# Fitting an antibody to a Microviridae nonstructural protein

The surface this antibody covers on its target, a nonstructural protein from Microviridae sp., combines helices, strands and loops, with charged side chains lying close to aromatic ones. Every structure and outcome here comes from computation, and no affinity has been measured.

Target sequence: MQKSVYAVYDCKAQIFGNPFFALNDGVALRDFSTAATDPASTISQHPVDFSLFKIGMYDDFKGQLMPLEANINLGLASQFTQGELNVS

Starting Fv: VH: QVQLVQSGAEVKKPGASVKLSCKASGFKFTVGQISWVRQAPGQGLEWMGEIYAYDGYTNYAQKFQGRVTITADTSTSTAYMELSSLRSEDTAVYYCARVKVFFDEDNGFQFFKVLTSWGQGTLVTVSS VL: DIQMTQSPSSLSASVGDKVTITCHASQGDPSYLAWYQQKPGKAPKPLIYAASQQLSGVPSRFSGGGSGADYTLTISSLQPEDFATYYCQQKDEEGWTFGQGTKVEIK

Numbering runs sequentially along each chain. Antibody residues are marked VH or VL, and all others belong to the target. Each candidate is compared with the reference, the best design so far. Initially that is the starting Fv, whose placement on the target is too uncertain to assign contacts.

## 1. VH Tyr52Arg/Tyr57Glu/Gly108Ala

Problem: Do these substitutions in CDR-H2 (52, 57) and CDR-H3 (108) strengthen predicted binding?

Solution: No, predicted binding gets weaker. The placement stays uncertain, so contacts cannot explain the loss, and no single substitution can be blamed.

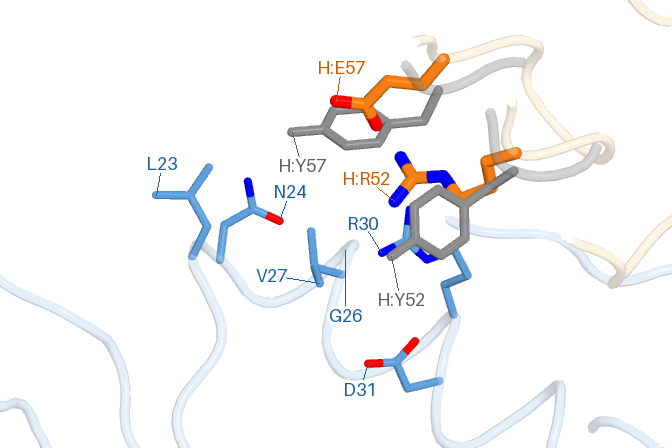
VH Tyr52Arg/Tyr57Glu near target Val27, Arg30 and Asp31, with old side chains gray, new ones orange and target residues blue. These views use one predicted model apiece and draw its polar contacts as dashes; the text counts only contacts that most of the models share.

## 2. VH Asp104Asn

Problem: Does removing this negative charge from CDR-H3 improve modelled recognition?

Solution: No, modelled recognition is essentially unaffected. The amide keeps the aspartate's shape, and the antibody's position remains unresolved.

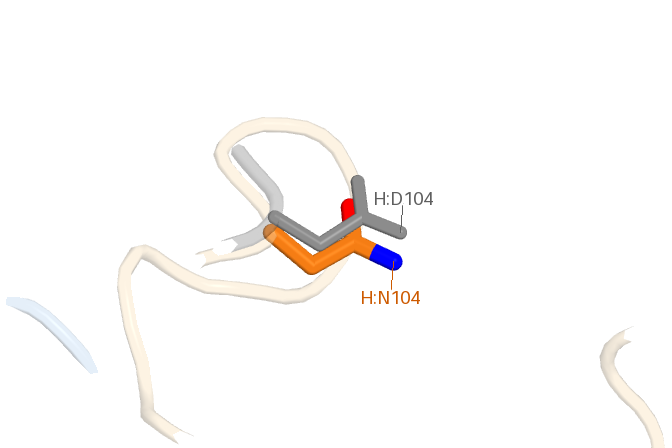
VH Asp104Asn, with no target residue near enough to draw.

## 3. VH Phe111Trp

Problem: How does a larger aromatic ring in CDR-H3 look for binding?

Solution: Unremarkable, with predicted binding about the same. The extra bulk does not settle the complex.

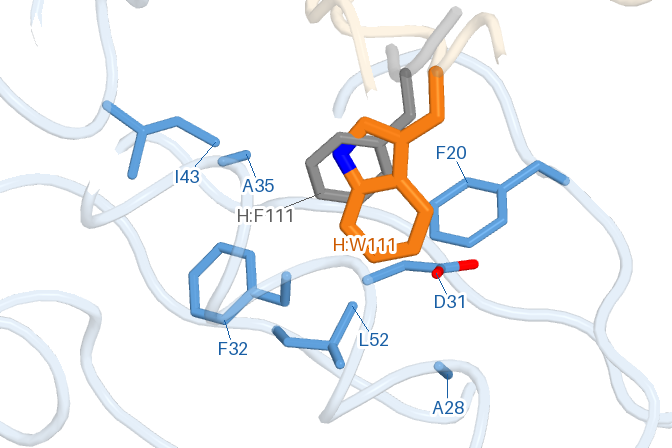
VH Phe111Trp beside target Phe20, Asp31, Phe32 and Ile43.

## 4. VH Gln110Thr

Problem: With a shorter, branched polar residue in CDR-H3, is binding expected to be better or worse?

Solution: Neither, the prediction is about the same. No reliable contacts emerge to interpret.

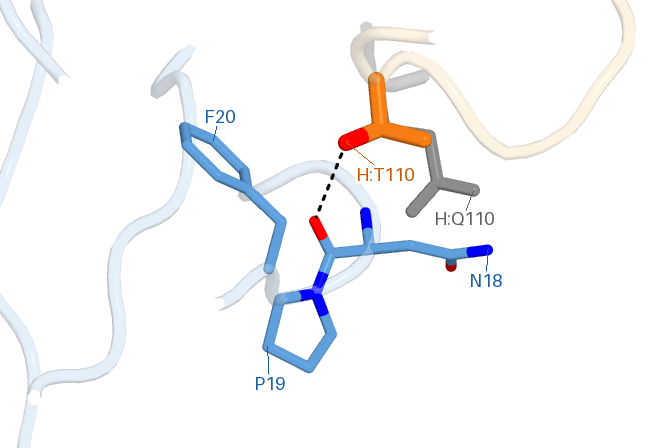
VH Gln110Thr beside target Asn18, Pro19 and Phe20.

## 5. VL Tyr32Leu

Problem: Would trading this CDR-L1 ring for an aliphatic side chain alter predicted binding?

Solution: No, it makes essentially no difference. The leucine has no consistent partner on the target, which may be why.

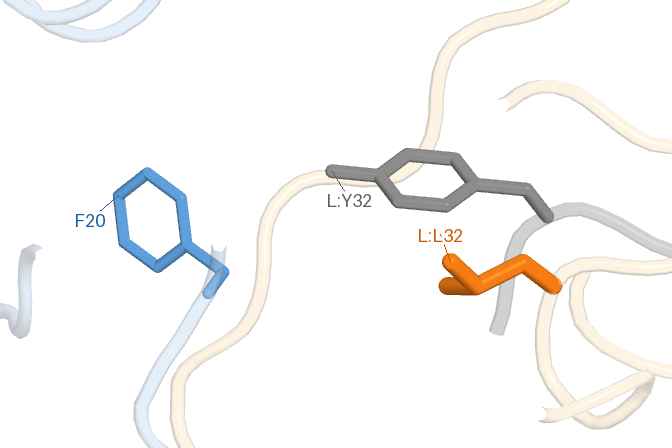
VL Tyr32Leu near target Phe20.

## 6. VH Glu105Pro

Problem: Does proline in place of this CDR-H3 acid strengthen computed binding?

Solution: No, computed binding stays about the same. Proline restricts a loop's backbone, but the docking remains ambiguous.

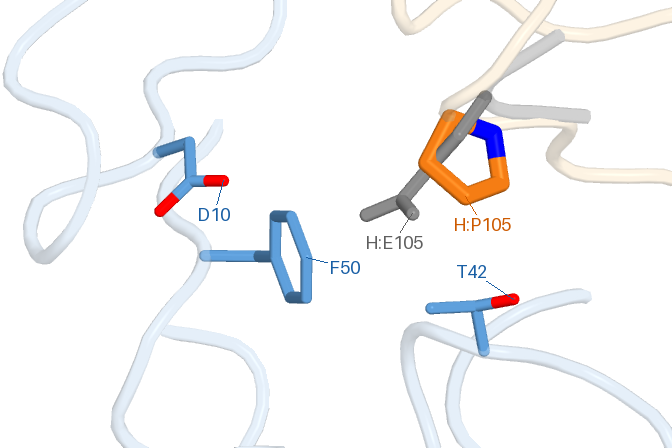
VH Glu105Pro near target Asp10, Thr42 and Phe50.

## 7. VL Glu93Trp

Problem: Does a large aromatic residue in CDR-L3 improve predicted recognition?

Solution: No, the prediction hardly moves, and the tryptophan has no contacts that can be trusted.

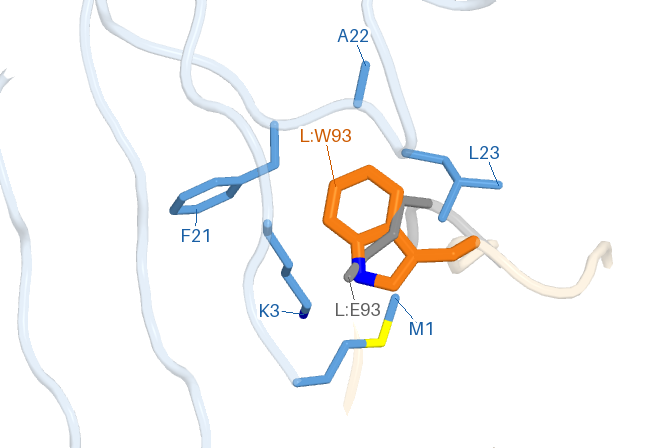
VL Glu93Trp near target Lys3, Phe21, Ala22 and Leu23.

## 8. VH Tyr52Pro

Problem: How does replacing this CDR-H2 tyrosine with proline look for binding?

Solution: Poor; predicted binding deteriorates. No dependable structure shows why, though losing the aromatic ring or distorting the loop could each be responsible.

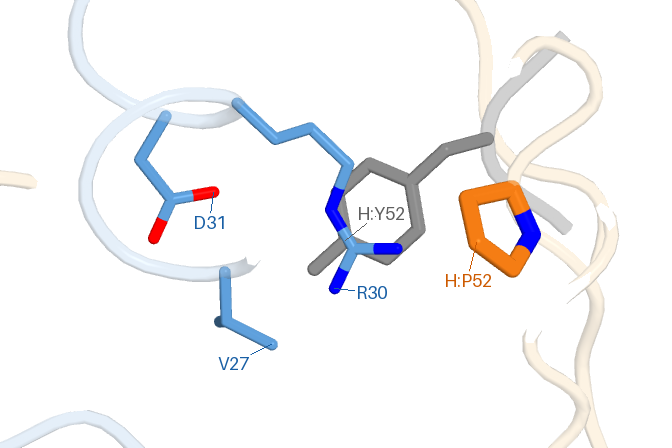
VH Tyr52Pro near target Val27, Arg30 and Asp31.

## 9. VH Asp55Glu/Tyr57Gln/Glu105Asp

Problem: Is a candidate with two CDR-H2 substitutions and a shorter CDR-H3 acid predicted to bind better or worse?

Solution: Neither, it comes out about the same, although contacts can now be read. VH Glu55 forms a salt bridge with Arg30, VH Gln57 grazes Leu23, Asn24 and Val27, and VH Asp105 rests against Thr42 and hydrogen-bonds to it. Plausible contacts evidently do not guarantee a gain, and the starting Fv remains the reference.

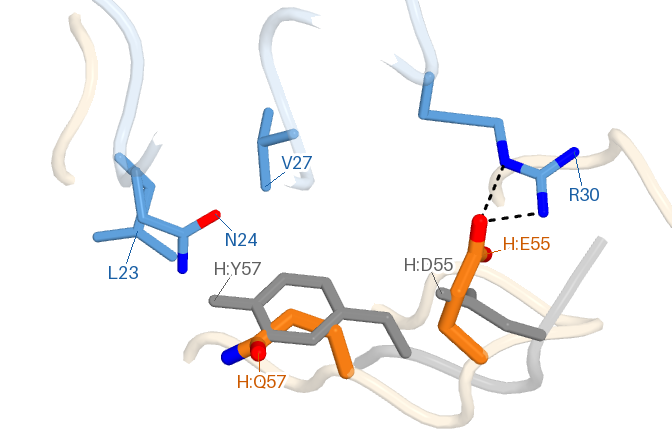
VH Asp55Glu/Tyr57Gln beside target Leu23, Asn24, Val27 and Arg30.

## 10. VH Glu105Lys and VL Glu93Tyr/Glu94Gln

Problem: Would replacing these acids in CDR-H3 and CDR-L3 change modelled binding?

Solution: No, modelled binding is essentially the same. Despite the considerable shift in charge, the antibody finds no clear position.

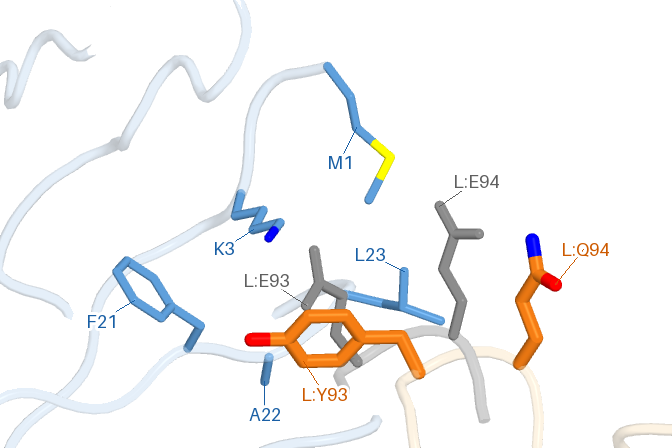
VL Glu93Tyr/Glu94Gln near target Lys3, Phe21, Ala22 and Leu23.

## 11. VH Val31Ala/Gly32Tyr/Phe109Leu

Problem: Do these substitutions in CDR-H1 (31, 32) and CDR-H3 (109), where the reference's contacts are unknown, strengthen predicted binding?

Solution: Yes, predicted binding strengthens, and this candidate becomes the reference. VH Ala31 lies against Thr37 and hydrogen-bonds through its backbone to Thr34. VH Tyr32 also leans on Thr34, while VH Leu109 meets Gly17.

CDR-H1 may now fit the helix more closely, with a ring supplying surface that glycine lacks. The three substitutions arrive together, however, so their shares of the gain are unknown.

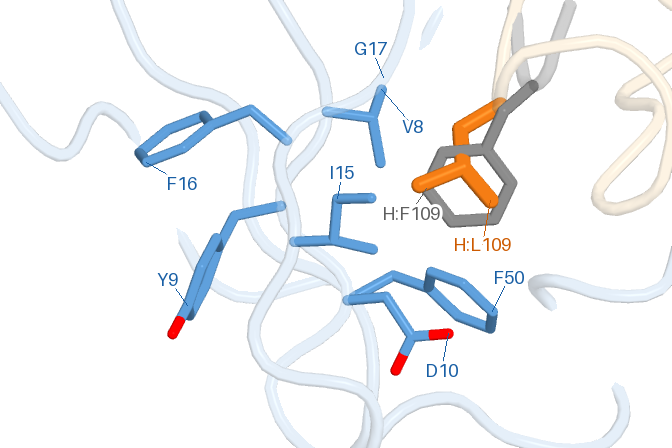
VH Phe109Leu near target Val8, Gly17 and Phe50.

## 12. VH Phe111Tyr

Problem: In the reference, VH Phe111 of CDR-H3 nestles among Val8, Phe20, Asp31, Phe32, Ala35 and Ile43. Does adding a hydroxyl improve modelled recognition?

Solution: Yes, modelled recognition improves greatly, and the substitution is carried forward. The tyrosine keeps only Phe20 and Asp31 as partners, but now hydrogen-bonds to Asp31. VH Val101 also reaches Asp31, and VH Phe103 gives up Phe50 for Phe20 and Phe32.

The likely explanation is a better division of labour: tyrosine suits the boundary between a ring and an acid, leaving the hydrophobic patch to VH Phe103. Tryptophan brings no such gain in candidate 3, although that test uses a different reference.

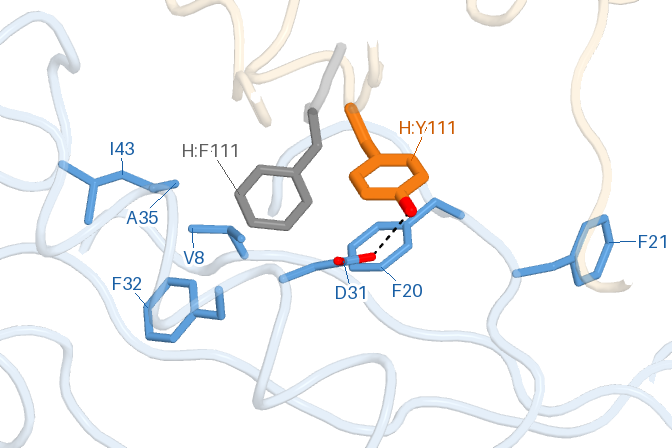
VH Phe111Tyr among target Val8, Phe20, Asp31, Phe32 and Ile43.

## 13. VH Tyr52Lys/Asp55Phe/Gly108Asp

Problem: In CDR-H2, VH Tyr52 lies against Arg30 and hydrogen-bonds to Ser33, while VH Asp55 forms a salt bridge with Arg30. In CDR-H3, VH Gly108 shares a backbone hydrogen bond with Asn18. How does replacing all three look for binding?

Solution: Very poor; predicted binding deteriorates sharply, and the complex loses its defined arrangement. Arg30 would lose an acidic partner and face a positive lysine, while replacing glycine could strain the backbone beside Asn18. Any of these might contribute.

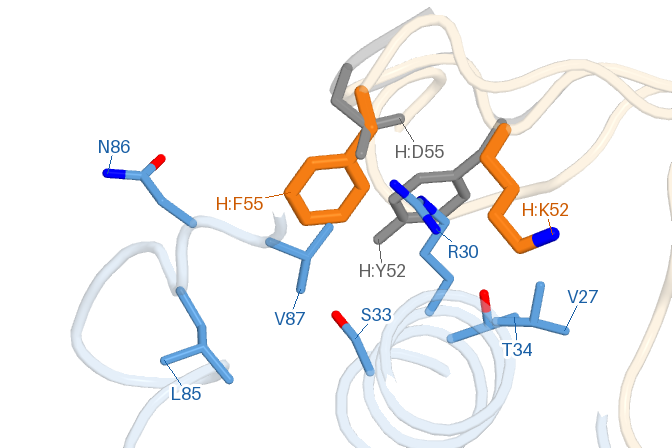
VH Tyr52Lys/Asp55Phe laid onto the reference's pose, near target Arg30, Ser33, Thr34 and Leu85.

## 14. VH Tyr111Asp

Problem: VH Tyr111 touches Phe20 and hydrogen-bonds to Asp31. Is aspartate here expected to bind better or worse?

Solution: Much worse; predicted binding drops steeply. The aspartate holds no lasting contact with the target, and hydrogen bonds from VH Glu105 to Thr42 and from the VH Asn107 backbone to Asn18 disappear. A short acid probably fails twice, offering Phe20 no ring and repelling Asp31.

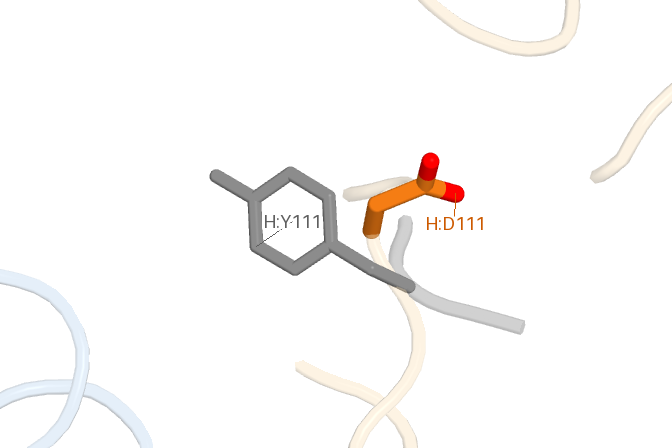
VH Tyr111Asp with the reference laid onto the new pose, where no target residue is near enough to draw.

## 15. VH Glu105Tyr

Problem: VH Glu105 of CDR-H3 rests on Thr42 and hydrogen-bonds to it. Would tyrosine change predicted binding?

Solution: Yes, it is predicted to bind more strongly and is kept. The ring contacts both Thr42 and Phe50, though the Thr42 hydrogen bond is lost, as is the VH Asn107 backbone bond to Asn18.

Aromatic packing on Phe50 plausibly outweighs those losses. Proline, aspartate and lysine offer no such ring and bring no gain, although they are tested on the starting Fv, the latter two alongside other substitutions.

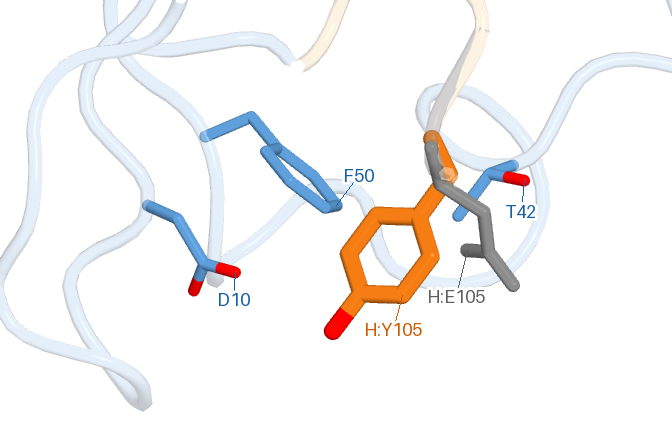
VH Glu105Tyr beside target Asp10, Thr42 and Phe50.

## What this target wants

The best design carries VH Val31Ala/Gly32Tyr/Glu105Tyr/Phe109Leu/Phe111Tyr. It is predicted to bind far better than the starting Fv, through a confidently modelled interface.

Final Fv: VH: QVQLVQSGAEVKKPGASVKLSCKASGFKFTAYQISWVRQAPGQGLEWMGEIYAYDGYTNYAQKFQGRVTITADTSTSTAYMELSSLRSEDTAVYYCARVKVFFDYDNGLQYFKVLTSWGQGTLVTVSS VL: DIQMTQSPSSLSASVGDKVTITCHASQGDPSYLAWYQQKPGKAPKPLIYAASQQLSGVPSRFSGGGSGADYTLTISSLQPEDFATYYCQQKDEEGWTFGQGTKVEIK

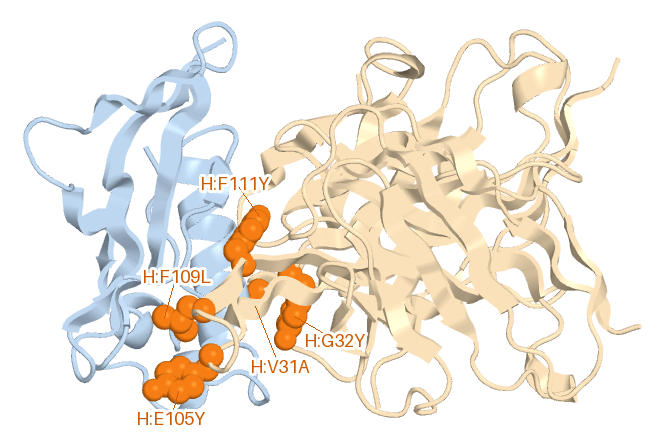
The whole final complex, with the target pale blue, the antibody pale orange and side chains that differ from the start as orange spheres.

The predictions favor an interface led by CDR-H3. The best-supported choices are tyrosine at VH 111, pairing a ring for Phe20 with a hydrogen-bond donor for Asp31, and tyrosine at VH 105, against Thr42 and Phe50. Hydrophobic VH Phe103 covers Val8, Phe20, Phe32, Ala35 and Ile43, while VH Leu109 touches Val8, Gly17 and Phe50.

In CDR-H1, the modelled fit puts small VH Ala31 and aromatic VH Tyr32 against the helix at Thr34, a pairing tested only together with VH Leu109. In CDR-H2, VH Tyr52 and Tyr57 pack against Arg30, and VH Asp55 supplies its opposite charge. Other modelled contacts, whose individual worth is unproven, include salt bridges from VH Lys100 to Asp38, VH Lys113 to Asp31 and VL Glu93 to Lys3, and hydrogen bonds from VH Gly108 and Gln110 to Asn18.

The predictions argue against aspartate at VH 111 and proline at VH 52. Every candidate replacing VH Tyr52 or Gly108 fares worse, so both are worth keeping, although the glycine is never changed alone.